# Minibinder design against a bacterial DUF5615 domain-containing protein

The starting design was a 66-residue helical minibinder, modeled with its second helix lying against a bacterial DUF5615 domain-containing protein. All structures and binding outcomes here were computed, and none has been tested by experiment.

Target sequence: MNLRFLIDEDLPRSTAKMLAASGYGALDVRDIGLRGAKDREIFAYACQRNTVIVTADIGFASLGYLSFVSHAGIILLRLPAGISIKETNEILLLALRNLSGKEIANNIIVVDQRKIRIRRRKVR

Starting binder sequence: SRREYIERLAREAFSNEYALKAFLVLAYDSDDVAEIRREFIRRLERDPDDEIFGYSREGIIEFLRQ

Modelled complex:
Amino acid sequence: MNLRFLIDEDLPRSTAKMLAASGYGALDVRDIGLRGAKDREIFAYACQRNTVIVTADIGFASLGYLSFVSHAGIILLRLPAGISIKETNEILLLALRNLSGKEIANNIIVVDQRKIRIRRRKVR
Amino acid sequence: SRREYIERLAREAFSNEYALKAFLVLAYDSDDVAEIRREFIRRLERDPDDEIFGYSREGIIEFLRQ
């Protein structure tokens, strides 16, 4: 099954384009009427469409419904301020090449410049 | 509107797993749709089945009543 991504607005618009060029399904929240949407609305959309959220917003890691509601996964980019668009996209693509849909589903994948961490969902 | 969308998700939730998930996210701890949430709980209480898409009905009720 091909992975599908929903790219949060705190990431470059080119990120969705890069993922699409790499063979993934990808949508930017700004292109589907979710510009300015709260994290809850973005997560609900992702759940309805079975898509993985890609975001730099640490707030997604603390949403109260993550332990109960199953989801396709969240990729949280923890990158330094001032990082280039090119570096951001390269880091994300490299991380995805090293992850399977099974590893992503229901989990929070924390990616920085050096490593990938998997925060597994607690069984409820 | 957001309310109309949530009402649609609630109607579809018993036959569509993804609609159920989206509904749970949007209705959880959300004052603007409290009536929709309460009616959904009443529907679960009347339904004889123990589970819907792998979620226990009691678990959903407890989650929504937080």
């Amino acid at each position: 099954m091909n992975l599908r991504f929903l790219i949060d607005e705190d990431l470059p618009r080119s990120t969705a384009k890069m993922l699409a060029a790499s063979g993934y399904g990808a949508l930017d929240v700004r292109d589907i009427g979710l510009r300015g949407a709260k994290d809850r609305e973005i997560f609900a959309y992702a759940c309805q469409r079975n898509t993985v959220i890609v975001t730099a917003d640490i707030g997604f890691a603390s949403l109260g419904y993550l332990s109960f509601v199953s989801h396709a996964g969240i990729i949280l980019l923890r990158l330094p301020a001032g990082i280039s668009i090119k570096e951001t996209n390269e880091i994300l693509l490299l991380a995805l090449r090293n992850l399977s849909g099974k590893e992503i589903a229901n989990n929070i994948i924390v990616v920085d410049q050096r490593k990938i961490r998997i925060r597994r969902r607690k069984v409820r | 509107s957001r309310r109309e969308y949530i009402e649609r998700l609630a109607r579809e939730a018993f036959s569509n797993e993804y609609a159920l998930k989206a509904f749970l996210v949007l209705a959880y701890d959300s004052d603007d749709v409290a009536e929709i949430r309460r009616e959904f709980i009443r529907r679960l209480e009347r339904d004889p089945d123990d589970e819907i898409f792998g979620y226990s009905r009691e678990g959903i009720i407890e989650f929504l009543r937080q």

Binder V25, in helix 2, sat among target R40, F43, A44, Y65 and V69, with L26 beside it against target R40, E41 and A44. Binder L24, Y55, I60 and F63 gathered around target F68. Hydrogen bonds linked binder Y5 to target Q48, binder K21 and Y55 to target S70, and the backbone of binder V25 and Y28 to target R40. Each trial mutated the running best, initially this design.

Trial 1. L24->F was predicted to leave affinity about level with the running best. In helix 2, both leucine and phenylalanine rested against target F68 and V69, while binder F63 lost touch with V69. The ring apparently fitted this hydrophobic patch without adding anything useful, and L24 stayed.

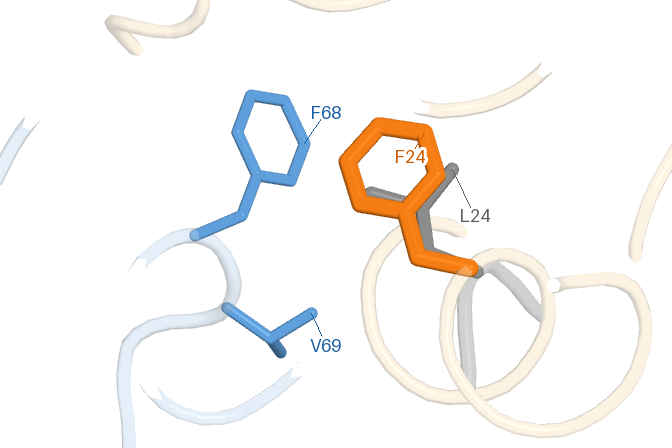
L24->F beside target F68 and V69, with the old side chain in gray, the new one in orange and target residues in blue. Dashes in these pictures mark polar contacts in a single prediction; the text goes by what most predictions agree on, which may be fewer bonds.

Trial 2. Once R2->E was made, the binder was expected to grip the target more loosely than the running best. The helix 1 arginine had only grazed target E41, but glutamate put a like charge close to it. The backbone hydrogen bonds from binder V25 and Y28 to target R40 also disappeared, suggesting that repulsion disturbed the nearby interface. R2 was retained.

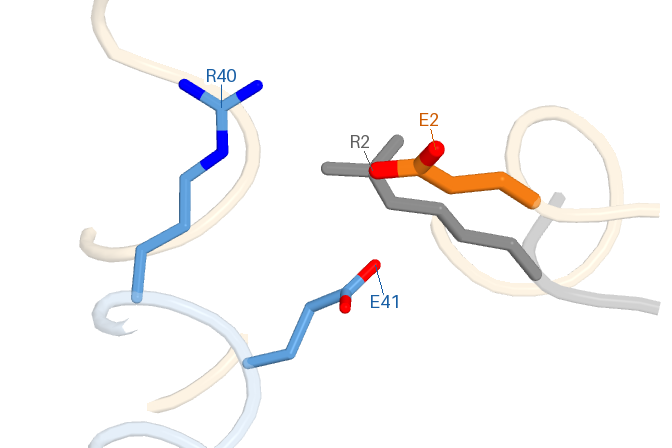
R2->E with target R40 and E41.

Trial 3. After Y18->R and Y55->V, the modeled interface was much less stable, with no reliable pose. Y18, in helix 2, had lain against target Q48 and N50. Loop residue Y55 had touched target F68 and R124 and hydrogen-bonded to S70. Valine cannot supply that reach or hydroxyl, and arginine trades a ring for a flexible charge, but their effects could not be separated. Both tyrosines stayed.

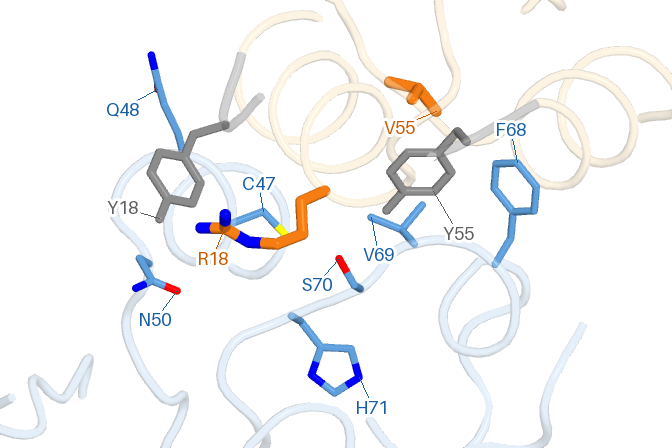
Y18->R and Y55->V laid onto the earlier pose, with target Q48, N50, F68 and S70.

Trial 4. With I60->V and F63->V, predicted binding was far poorer, and the binder could not be placed with confidence. In helix 4, I60 had contacted target F68, and F63 had covered target Y65, F68 and V69. Shortening both probably left this hydrophobic patch underfilled, though either could have dominated. Neither mutation was kept.

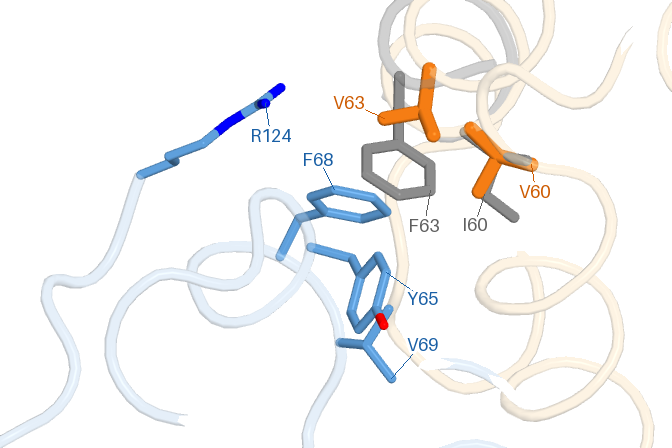
I60->V and F63->V with target Y65, F68 and V69.

Trial 5. Y5->W gave a predicted affinity improvement over the running best. The helix 1 tyrosine had offered just a hydrogen bond to target Q48. Tryptophan kept a bond to Q48 and also spread across target E41, A44 and Y45, while binder L9 came into contact with Q48. The broader ring seemed to cover more of the target helix without giving up a polar partner. This became the running best.

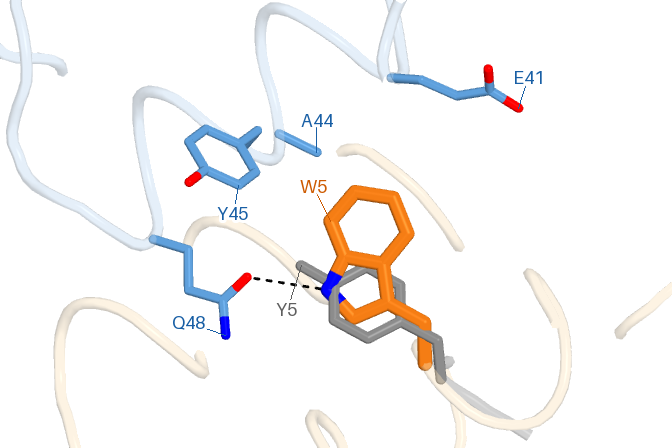
Y5->W with target E41, A44, Y45 and Q48.

Trial 6. With L9->F in place, the binder was predicted to hold the target far more loosely. Both side chains reached target Q48 from helix 1. However, binder W5 lost its packing on target A44 and Y45, and a salt bridge between binder R2 and target E41 broke. The extra bulk may have displaced helix 1, which a new contact between binder K21 and target C47 did not offset. L9 remained.

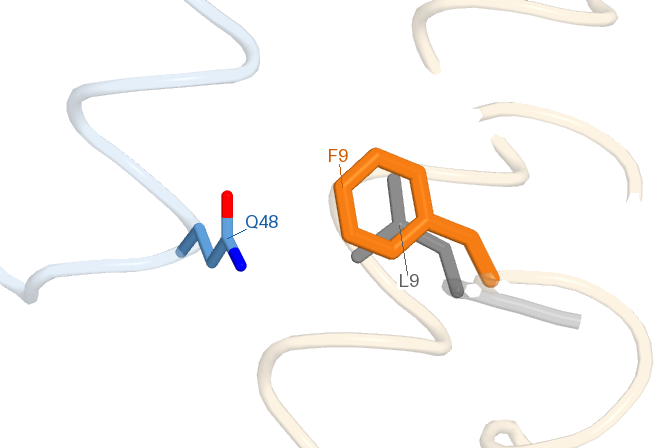
L9->F with target Q48.

Trial 7. The interface after L24->W and L26->W was computed to be much less stable and had no trustworthy pose. These helix 2 leucines flanked V25, with L24 against target F68 and V69 and L26 against target R40, E41 and A44. Crowding was a likely cause, although the paired change could not show where. Both leucines were kept.

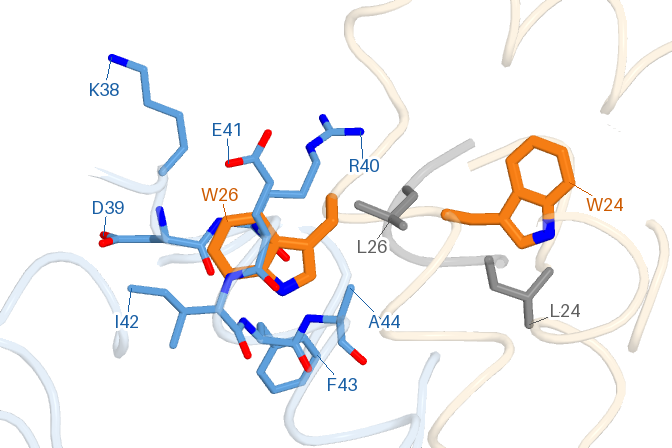
L24->W and L26->W laid onto the earlier pose, with target R40, E41, F43 and A44.

Trial 8. Binding was expected to be far poorer with K21->L, for which no dependable pose emerged. The helix 2 lysine had lain along target V69 and S70 and hydrogen-bonded to S70. Leucine is branched and has no side-chain donor, so it may have fitted this partly polar spot badly. The mutation was dropped.

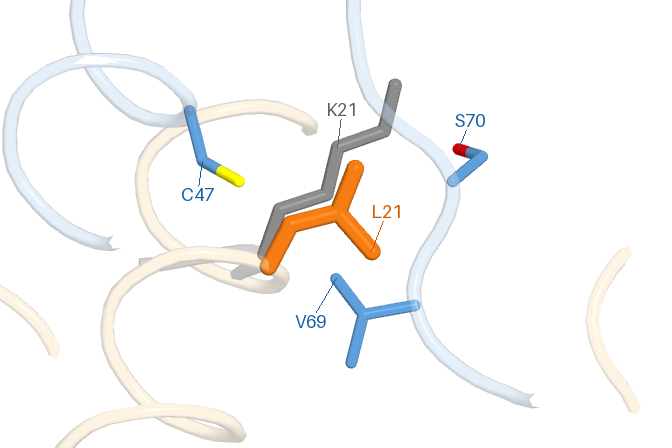
K21->L laid onto the earlier pose, with target C47, V69 and S70.

Trial 9. Predicted affinity declined from the running best with Y28->D. This loop tyrosine had packed against target Y65 and hydrogen-bonded through its backbone to target R40. Aspartate might have paired with that arginine, but it hardly reached it, and binder S30 lost its own bond to R40. The loop's shape seemed to matter more than an opposite charge, and Y28 stayed.

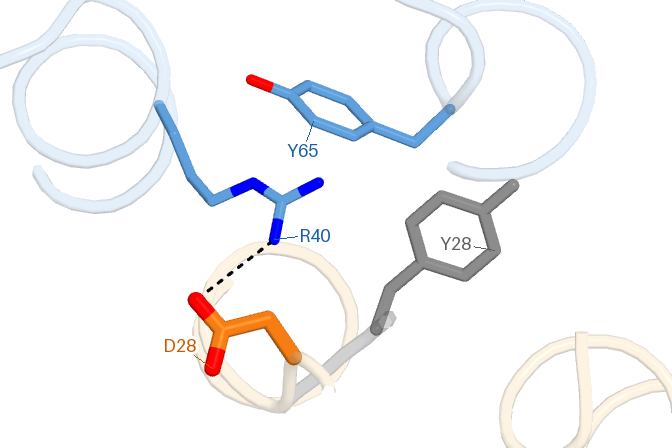
Y28->D with target R40 and Y65.

Trial 10. Once L26->F was made, the modeled grip on the target was much looser. Phenylalanine still touched target R40, E41 and A44, but the backbone hydrogen bond that L26 made to R40 in the running best was gone. Binder W5 also came away from target E41, while binder Y18 gained contact with target C47. The ring was probably too bulky for this spot and was not adopted.

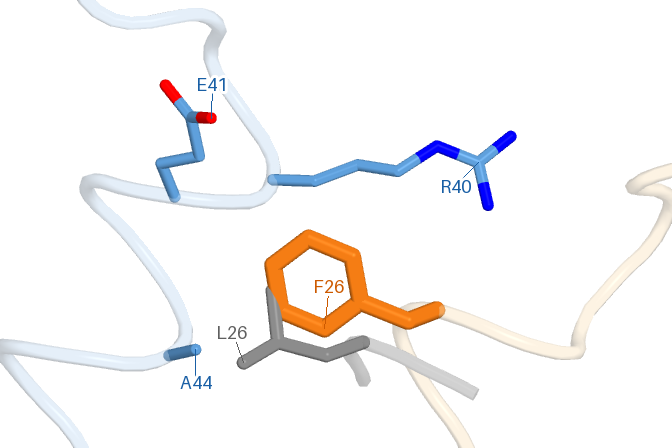
L26->F with target R40, E41 and A44.

Trial 11. L26->R left the predicted interface much less stable, without a convincing pose. Target E41 offered a possible salt bridge, but the leucine's other neighbors were the positive R40 and nonpolar A44. Together with the phenylalanine result, this suggested a need for a compact, uncharged side chain. L26 again stayed.

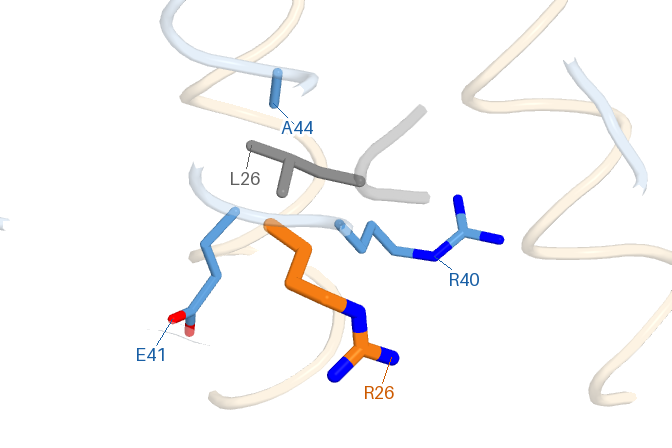
L26->R with target R40, E41 and A44.

Trial 12. With V25->K and Y55->E, computed binding was far poorer and the pose was uncertain. Lysine put a long, charged chain where valine had nestled among target R40, F43, A44, Y65 and V69. Glutamate removed the ring that had met target F68 and the hydroxyl suited to bonding with S70. Either could have been costly, and both were discarded.

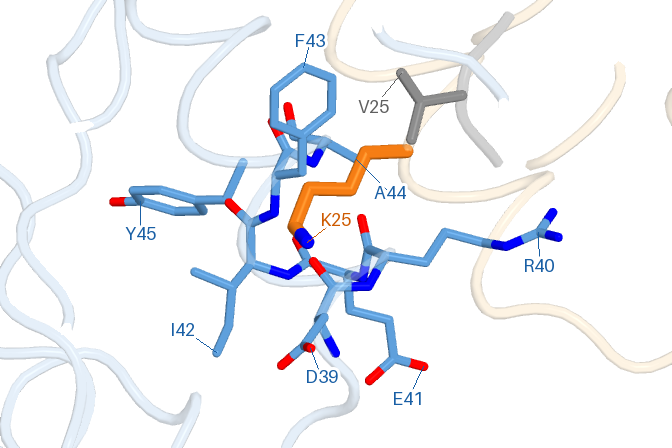
V25->K laid onto the earlier pose, with target R40, F43 and A44.

Trial 13. G59->D raised predicted affinity above the running best. Glycine in helix 4 had scarcely met target F68, whereas aspartate packed against it. An unfavorable approach of binder R2 to target R40 also vanished, though that had happened in trials 9 and 10 without benefit. The added contact may have helped, as may replacing flexible glycine within a helix. D59 joined W5 in the running best.

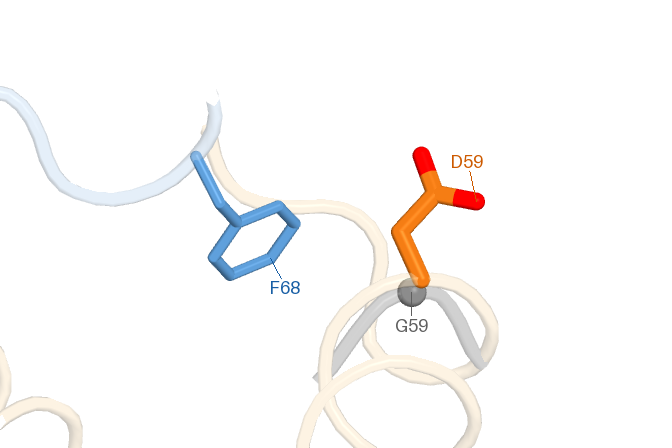
G59->D with target F68.

Trial 14. With W5->A, the binder was expected to grip more loosely than the running best. Alanine made no lasting contact with the target, giving up both the packing on target E41, A44 and Y45 and the hydrogen bond to Q48. This supported the inference that the large ring itself contributed, and W5 was retained.

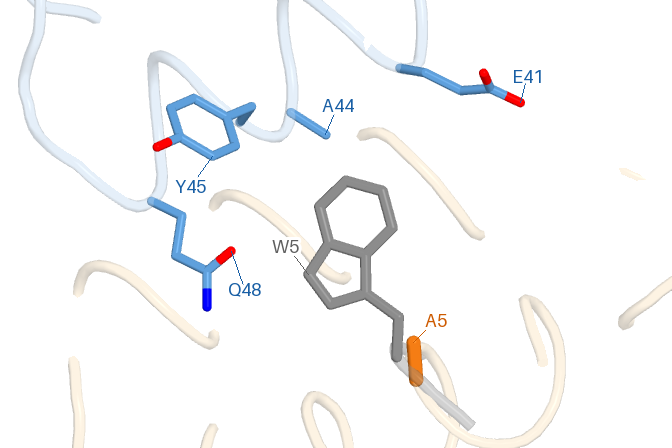
W5->A with target E41, A44, Y45 and Q48.

Trial 15. The modeled interface after Y28->H was about as stable as before. Histidine lost the packing against target Y65 but, unlike aspartate, preserved the backbone hydrogen bond to target R40. That bond therefore looked more important than the Y65 contact. With no gain, the running best kept Y28.

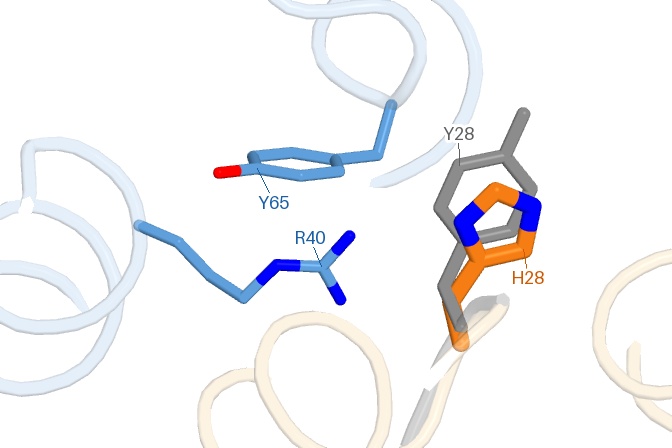
Y28->H with target R40 and Y65.

Trial 16. V25->L was predicted to make binding far poorer, and it yielded no reliable pose. Leucine is also hydrophobic, but it is a carbon larger and branches farther from the backbone. The pocket formed by target R40, F43, A44, Y65 and V69 was apparently too snug for it. V25 stayed.

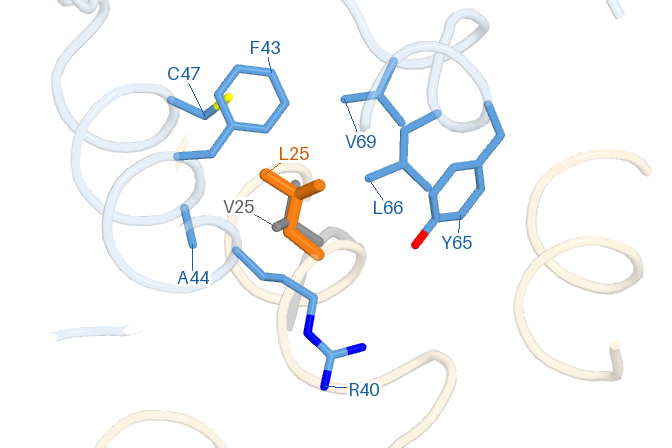
V25->L laid onto the earlier pose, with target R40, F43, A44, Y65 and V69.

Trial 17. E4->A and K21->N together improved predicted affinity over the running best. Position 4, in helix 1, had no steady contact with the target before or after. Asparagine at 21 kept the packing on target V69 and S70, gave up lysine's contact with target C47, and hydrogen-bonded to the backbone of S70. Binder Y18 gained a hydrogen bond to target N50, and binder Y55 regained contact with target R124 while losing its bond to the S70 side chain. The shorter polar residue may have let its neighbors settle, but neither mutation was tried alone. Both were carried forward.

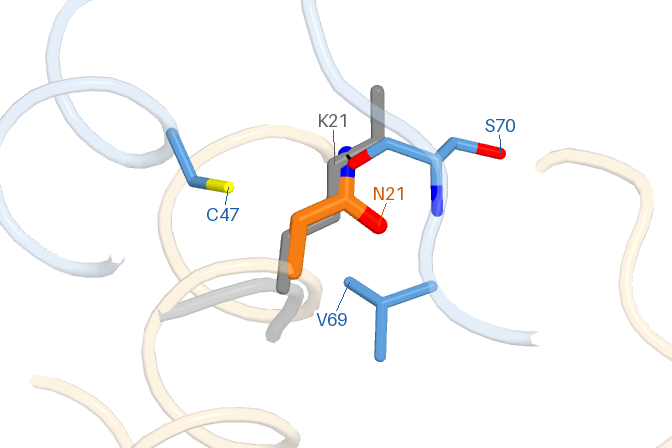
K21->N with target C47, V69 and S70.

Trial 18. Once D59->I was made, the computed grip was looser than that of the running best. Isoleucine also packed against target F68, so that contact alone did not account for aspartate's advantage. Binder R2 again neared the like-charged target R40, but binder L26 regained a backbone hydrogen bond to it. These mixed changes gave no clear explanation, and D59 remained.

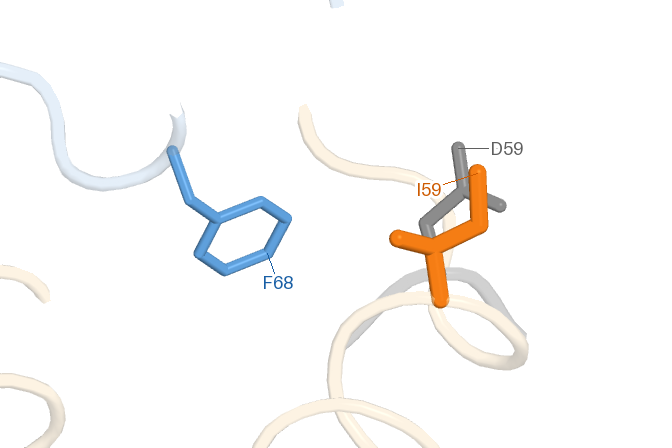
D59->I with target F68.

Trial 19. After N21->D and Y28->F, the interface was predicted to be much less stable, and no pose was dependable. Aspartate resembles asparagine in shape but adds a charge and lacks the amide donor, which could have undone the bond to the backbone of target S70. Phenylalanine removed the hydroxyl from the ring beside target Y65. The first change looked more disruptive chemically, but the trial did not separate them. Neither was kept.

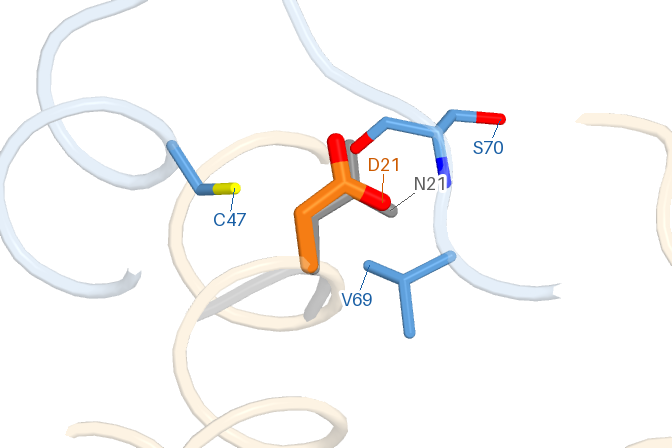
N21->D laid onto the earlier pose, with target C47, V69 and S70.

The best design overall came from trial 17 and carried E4->A, Y5->W, K21->N and G59->D. It was predicted to bind far better than the starting design, and its interface was modeled with confidence.

Final binder sequence: SRRAWIERLAREAFSNEYALNAFLVLAYDSDDVAEIRREFIRRLERDPDDEIFGYSREDIIEFLRQ

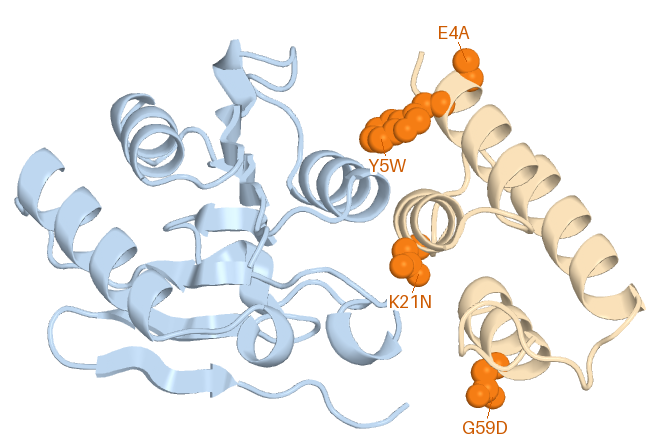
The whole final complex, with the target in pale blue, the binder in pale orange and side chains that differ from the start as orange spheres.

For this target, the predictions favored a closely fitted hydrophobic center. Binder V25 filled the pocket by target F43, A44, Y65 and V69, with L26 beside it against target R40, E41 and A44. Extra bulk at either position was unfavorable, as was arginine at 26. Binder position 24 accepted leucine or phenylalanine, and Y55, I60 and F63 completed the cover over target F68. Those last positions, like binder Y18, were changed only in pairs, so their individual needs remained uncertain.

Around that center, the predictions favored side chains that combined packing with hydrogen bonding: tryptophan at binder position 5 to span target E41, A44, Y45 and Q48, and a polar donor at 21 for target S70, with asparagine in the best design. At 28, tyrosine or histidine preserved the backbone bond to target R40, and at 59, aspartate was preferred to glycine or isoleucine. The models argued against a negative charge at binder position 2 near target E41, a ring at 9 that could unseat W5, leucine at 21 and aspartate at 28.